The starting design was a 64-residue minibinder with two helices, set against the PAZ domain of protein argonaute 12 from rice (Oryza sativa subsp. japonica).

Target sequence: PVMDFAVQYLNIRDVSRRLSDQDRIKLKKALKGVQIVATHWKEKSIRYKITGIPSAPMNELMFDLDGNRISVVQYFKKQYNYSLKHVNWPCLQAGSDSRPKYLPMEVCSILE

Starting sequence: SMSRREKRRQMRYFMEEAREDFRNLMRSLAKSGESRSEKRRKIRKFMRDFMKEYRDFSRSLQSN

The two are predicted to dock like this:
């Protein structure tokens, strides 16, 4: 899982705390271009290629949905009935800035 | 690497997400107070970026 990698790679002792910007940038450099699979879909295993890690934590990262601003945390609860555990951590980003896919690290696994 | 069947499944997922993103854009623009020319510019950018993303994604599935 991406979350286990990040904890080990950054030597994190308390996952409830927000990542420092230094640690986020370090993790972004390590993961950019890496292929992952998102596992929050019950019947789908969707592959993505990481393009970045936005600076905002998931509970503060907003995007437009049908003309409304919604956070990643709210989206996962609304769309997937999934309560994200690590809301102060950043997302992975796949896709371009015009079509970003924000993927919580806790629902992604690194592909070989 | 991936079987032909899995490659087709991944492309289907990609296209489903793109169609949903486009519908979301159109619904957002319908509620926007922006000018007609600004809305057209956003649609053109979306299509241009989608075409690039499609080519890149298709290439990644083939693995060579």
């Amino acid at each position: 899982p991406v979350m286990d990698f990040a904890v080990q790679y950054l030597n994190i002792r308390d996952v409830s705390r927000r990542l420092s910007d230094q640690d986020r940038i370090k993790l972004k450099k390590a993961l950019k271009g890496v292929q992952i699979v998102a596992t929050h879909w019950k019947e789908k295993s969707i592959r993505y290629k990481i393009t970045g890690i936005p600076s905002a934590p998931m509970n503060e990262l907003m995007f437009d949905l049908d003309g409304n601003r919604i956070s990643v945390v709210q989206y996962f609860k609304k769309q997937y009935n999934y309560s994200l555990k690590h809301v102060n951590w950043p997302c992975l980003q796949a896709g371009s800035d015009s079509r970003p896919k924000y993927l919580p690290m806790e629902v992604c696994s690194i592909l070989e | 690497s991936m079987s032909r069947r899995e490659k087709r499944r991944q492309m289907r997922y990609f296209m489903e997400e793109a169609r949903e993103d486009f519908r979301n854009l159109m619904r957002s623009l319908a509620k926007s107070g922006e000018s007609r020319s600004e809305k057209r510019r956003k649609i053109r950018k979306f299509m241009r970026d989608f075409m690039k993303e499609y080519r890149d994604f298709s290439r990644s599935l083939q693995s060579n």

All structures and outcomes here come from computed predictions of the interface, not from measurements.

Along binder helix 1, Q10 hydrogen-bonded to the backbone of target S45 and R47, Y13 lay against target K44 and I46, and D21 formed salt bridges with target R99 and K101. Farther along, binder N24, R27 and K31 met the target's D64–D66 stretch. On helix 2, F46, D49 and E53 engaged the target loop carrying S96, S98 and R99. Each design below mutated the best binder so far, called the baseline.

## Design 1: S28G/K31Y/K45T

S28G/K31Y/K45T came out level with the baseline in the prediction. On helix 1, Y31 lost the lysine's packing and backbone hydrogen bond with target D66, and G28 gave up a faint contact nearby. Helix 2 position 45 still grazed target S98. Binder D49 gained a hydrogen bond to target S96, possibly offsetting the losses. The mutations were not kept.

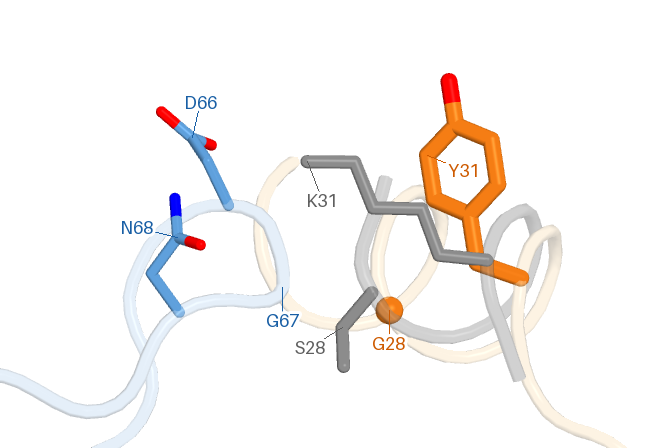
K31Y and S28G near target D66, G67 and N68, with old side chains gray, new ones orange and target residues blue. Here and below, any dashes link polar atoms that lie close in one sampled model; some don't hold up in repeat predictions, and the text doesn't count them.

## Design 2: S28R

S28R made no appreciable difference and was dropped. Where serine had brushed target D66 and G67, the longer arginine formed a salt bridge with target D64. Binder D21 lost its bridge to target K101, however, so gains and losses may have cancelled.

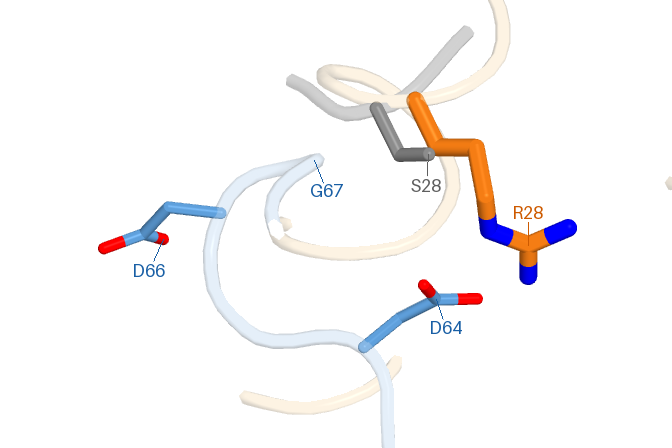
S28R beside target D64, D66 and G67.

## Design 3: Q10Y/E53Y

Q10Y/E53Y came out behind in the prediction and was discarded. Binder Q10 had bonded to the target backbone, and E53 to target S96 and R99. The mutant could not be placed reliably. Bulky tyrosines may have disrupted these polar anchors, but neither mutation was tested alone.

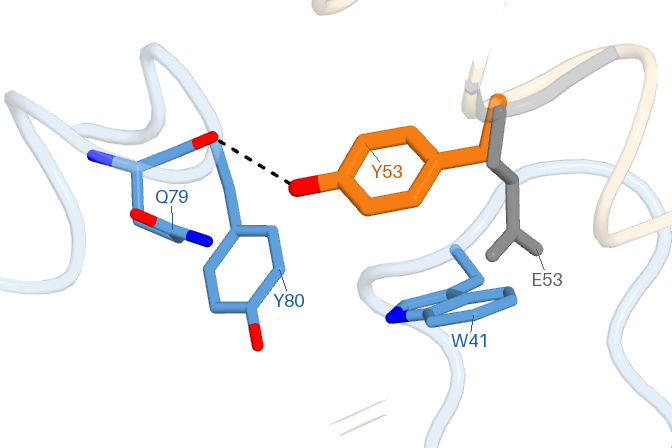
E53Y, with the old binder laid onto the new pose, near target W41, Q79 and Y80.

## Design 4: M2L/F46W/S58A

With M2L/F46W/S58A, the prediction was essentially unchanged, and the baseline stayed. L2, in the binder's opening loop, still rested on target R47, and W46 on target R99, suggesting some latitude in hydrophobic shape. Helix 2 position 58 had no lasting target contact in either form.

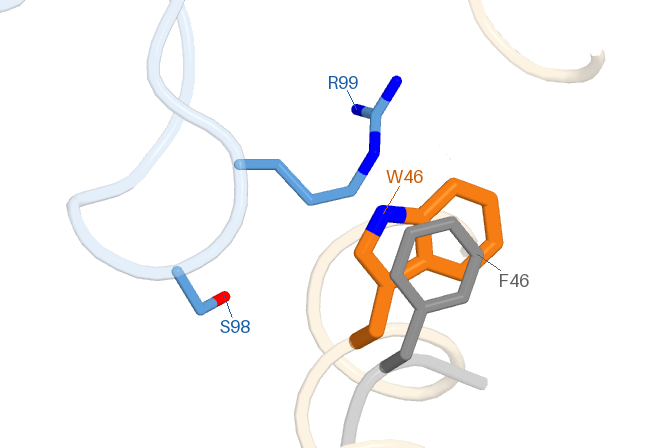
F46W beside target S98 and R99.

## Design 5: E38A/R59Q/S60D

E38A/R59Q/S60D came out ahead in the prediction and became the baseline. None of these helix 2 positions had consistently touched the target, but D60 now formed a salt bridge with target K49. That pairing is a plausible cause, perhaps helped by removing the adjacent positive charge of binder R59, although no design separated the three mutations.

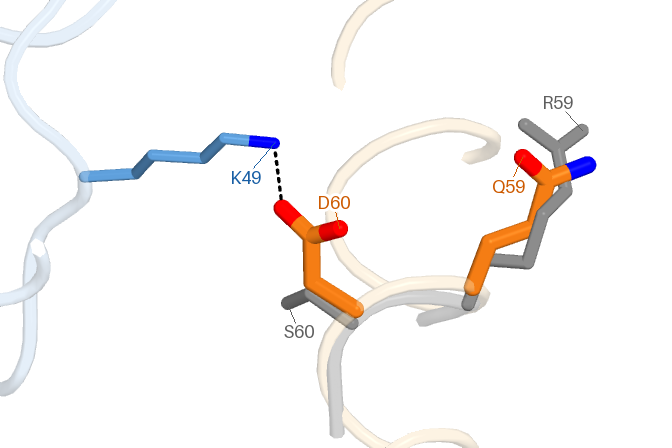
S60D and R59Q near target K49.

## Design 6: F14Y

F14Y edged slightly ahead and was carried forward. On helix 1, phenylalanine had only skimmed target R99, whereas tyrosine hydrogen-bonded to it. The added hydroxyl probably helped by offering the arginine a polar partner while preserving the ring.

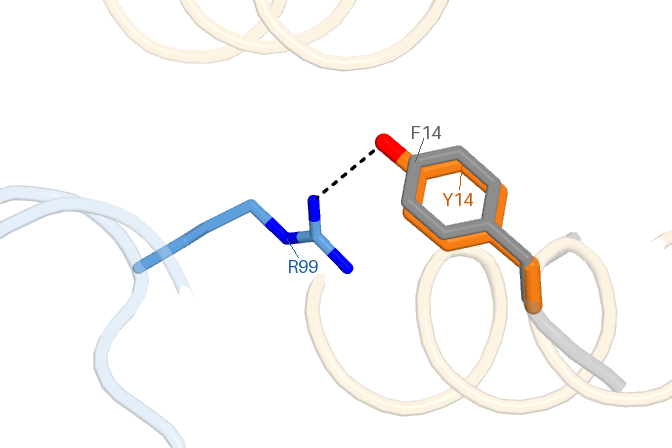
F14Y beside target R99.

## Design 7: Y13T

The prediction put Y13T ahead, and it was kept. Threonine retained the tyrosine's contact with target I46 but released target K44. Binder R9 then settled against K44 and bonded to the backbone of target S45, while binder Q10 shifted its packing from target R47 to I46. The smaller residue may have let helix 1 fit this loop better, even though binder E16 lost its salt bridge to target K44 and binder Y14 its bond to target R99.

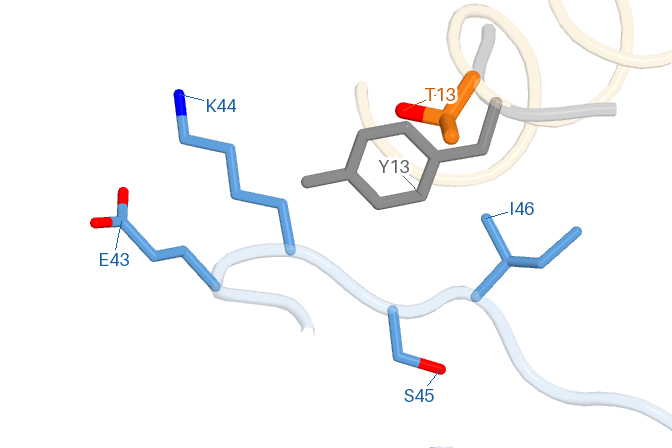
Y13T against target E43, K44, S45 and I46.

## Design 8: Y14A

Y14A came out far behind in the prediction and was rejected. In the baseline, the tyrosine leaned on target I46; with alanine, no dependable binding arrangement emerged. A methyl group was presumably too small to replace the ring against this hydrophobic side chain.

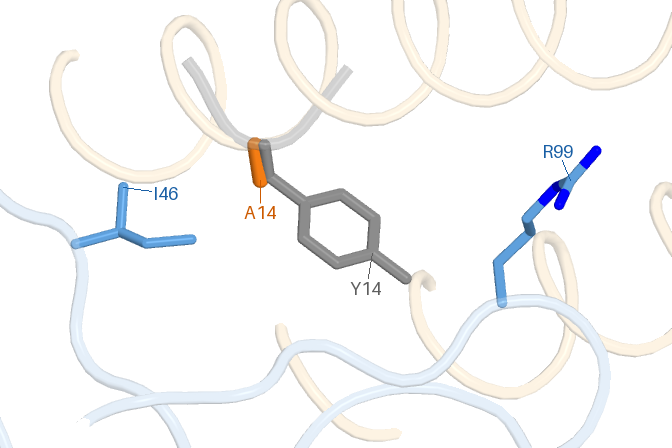
Y14A near target I46 and R99.

## Design 9: T13Y/S28T

T13Y/S28T finished about even with the baseline and was not adopted. The restored tyrosine again covered target K44, and binder R9 lost the contacts it had gained in design 7. T28 kept the serine's hydrogen bond to the backbone of target G67 and added packing against target D64 and G67. A benefit there may have balanced the cost of the reversion.

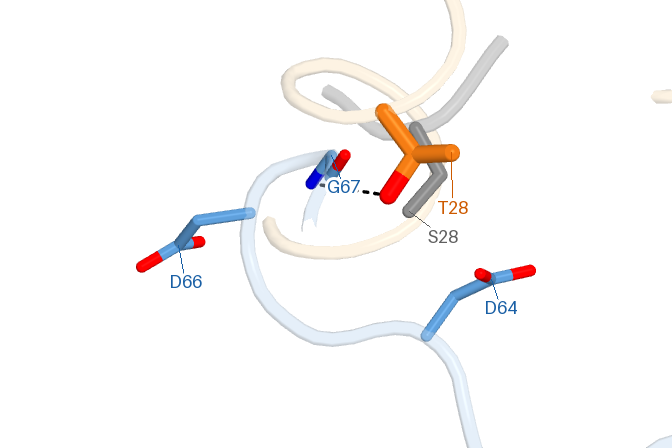
S28T beside target D64, D66 and G67.

## Design 10: Y14W/D49N

Y14W/D49N fell behind in the prediction and was set aside. Both binder positions kept their contacts, W14 with target I46 and N49 with target S98. Elsewhere, binder E17 lost its salt bridge to target K101, and binder E53 its packing against target R99. Either the larger ring or the lost negative charge could have been responsible; the contacts did not settle which.

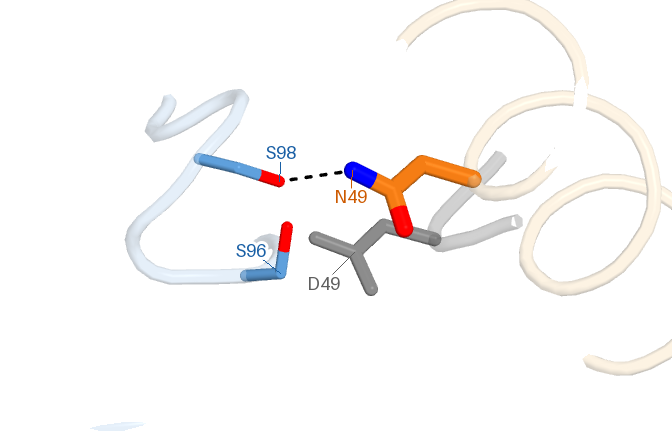
D49N beside target S96 and S98.

## Design 11: R9Q/N24I/D49T

R9Q/N24I/D49T landed far behind, leaving the baseline in place. Binder R9 had hydrogen-bonded to the backbone of target K44 and S45, binder N24 to that of target D64 and D66, and binder D49 to target S98. The mutant's position on the target was uncertain. Isoleucine cannot reproduce an amide's hydrogen bonds, but the loss could not be assigned to one mutation.

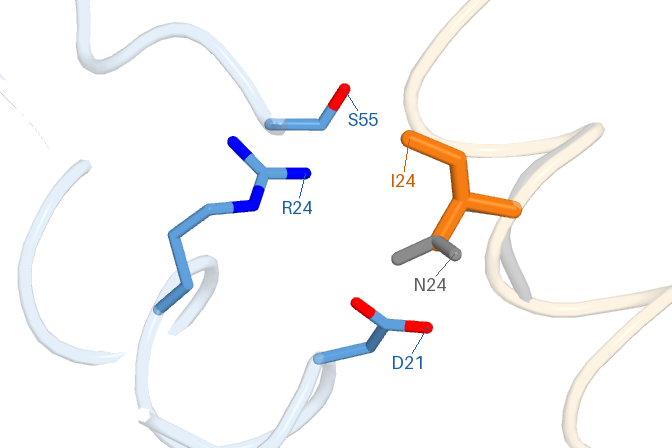
N24I, with the old binder laid onto the new pose, near the target's D21, R24 and S55.

## Design 12: D21Q

D21Q came out ahead in the prediction and was retained. In mid-helix 1, the aspartate's salt bridge with target R99 gave way to a hydrogen bond and packing with that arginine, plus a bond to the backbone of target P100. Binder F50 also came against R99. Glutamine's extra reach and ability to donate hydrogen bonds apparently outweighed the lost charge pairing.

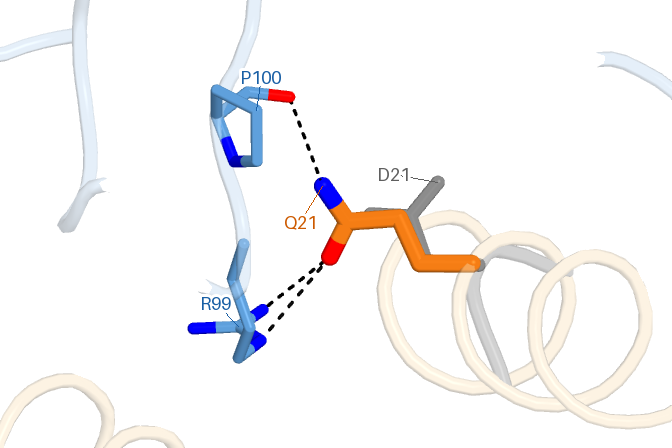
D21Q beside target R99 and P100.

## Design 13: A18Q

The prediction placed A18Q far behind, and it was not kept. This helix 1 alanine had scarcely reached target R99. Glutamine hydrogen-bonded to the arginine, whose packing shifted from binder Q21 and F50 to binder D49 and E53. The larger side chain probably crowded R99 out of a better arrangement.

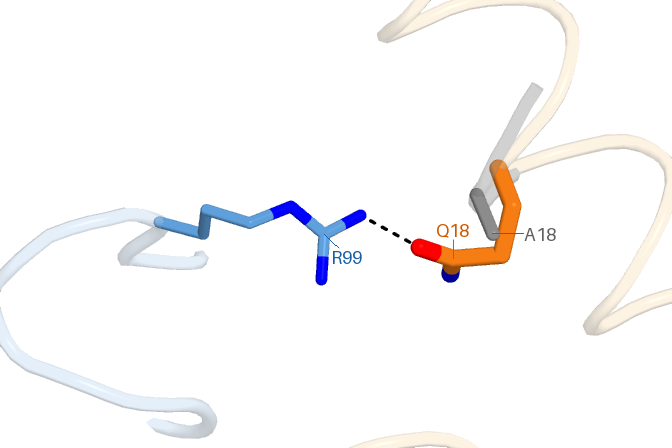
A18Q beside target R99.

## Design 14: S28T/N64Q

S28T/N64Q came out slightly ahead and became the baseline. With its extra methyl group, T28 again nestled against target D64 and G67 while keeping the backbone bond. At the binder's C terminus, Q64 touched and hydrogen-bonded to target R47 as asparagine had. The contacts pointed toward T28, but that mutation was never tested alone.

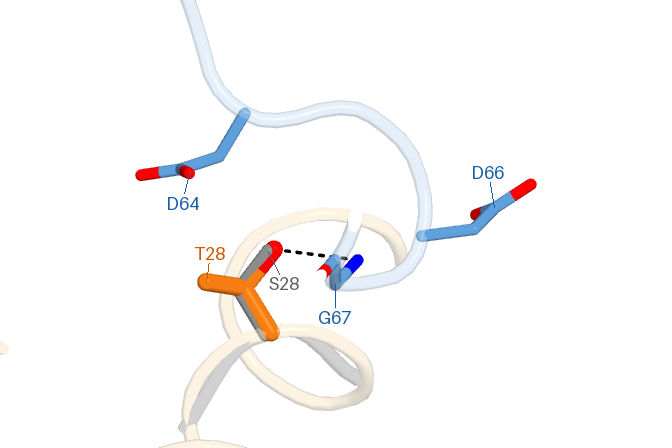
S28T against target D64, D66 and G67.

## Design 15: E6I

E6I slipped slightly behind in the prediction and was dropped. Neither residue at this early helix 1 position made a persistent target contact. After the mutation, however, binder R5 and R9 sat close to the like-charged target K44, and R9 lost its backbone bonds. The glutamate may have helped by tempering the local positive charge.

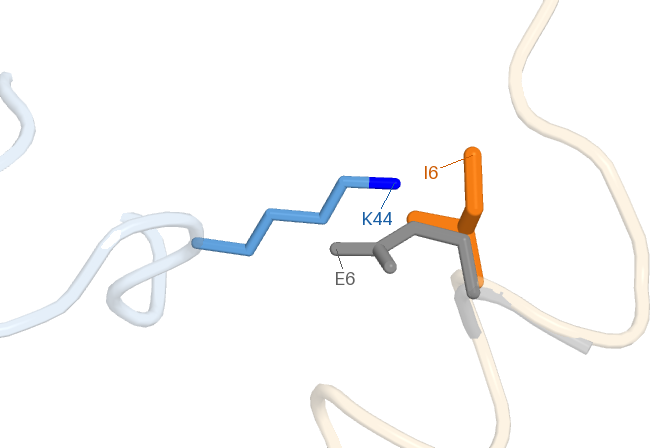
E6I near target K44.

## The final design and what the target favors

The best binder was design 14, carrying Y13T/F14Y/D21Q/S28T/E38A/R59Q/S60D/N64Q. It came out far ahead of the starting design, with a confidently predicted interface.

Final sequence: SMSRREKRRQMRTYMEEAREQFRNLMRTLAKSGESRSAKRRKIRKFMRDFMKEYRDFSQDLQSQ

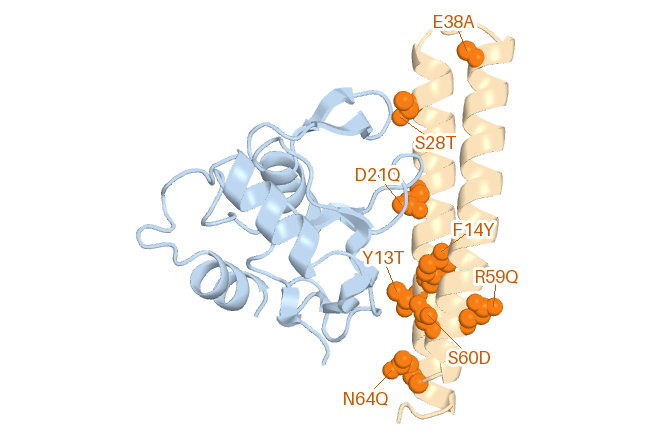
The final complex, with the target pale blue, the binder pale orange and side chains differing from the start as orange spheres.

The predictions favor a binder that surrounds two target side chains. Around target I46, they favor a compact threonine at binder position 13 and an aromatic residue, preferably tyrosine, at 14, alongside F57. Around target R99, they favor glutamine at binder position 21 and a small residue at 18, supported by aromatics at 46 and 50 and the acidic D49 and E53 along the same target loop.

The favored design also reaches the target backbone through polar side chains at binder positions 9, 10, 24 and 28, and pairs binder D60 with target K49. The predictions argue against removing the ring at 14, enlarging 18 or, more mildly, losing the negative charge at 6. Replacing the polar anchors at 9, 10, 24, 49 and 53 also appears unfavorable, though these were changed only in combinations.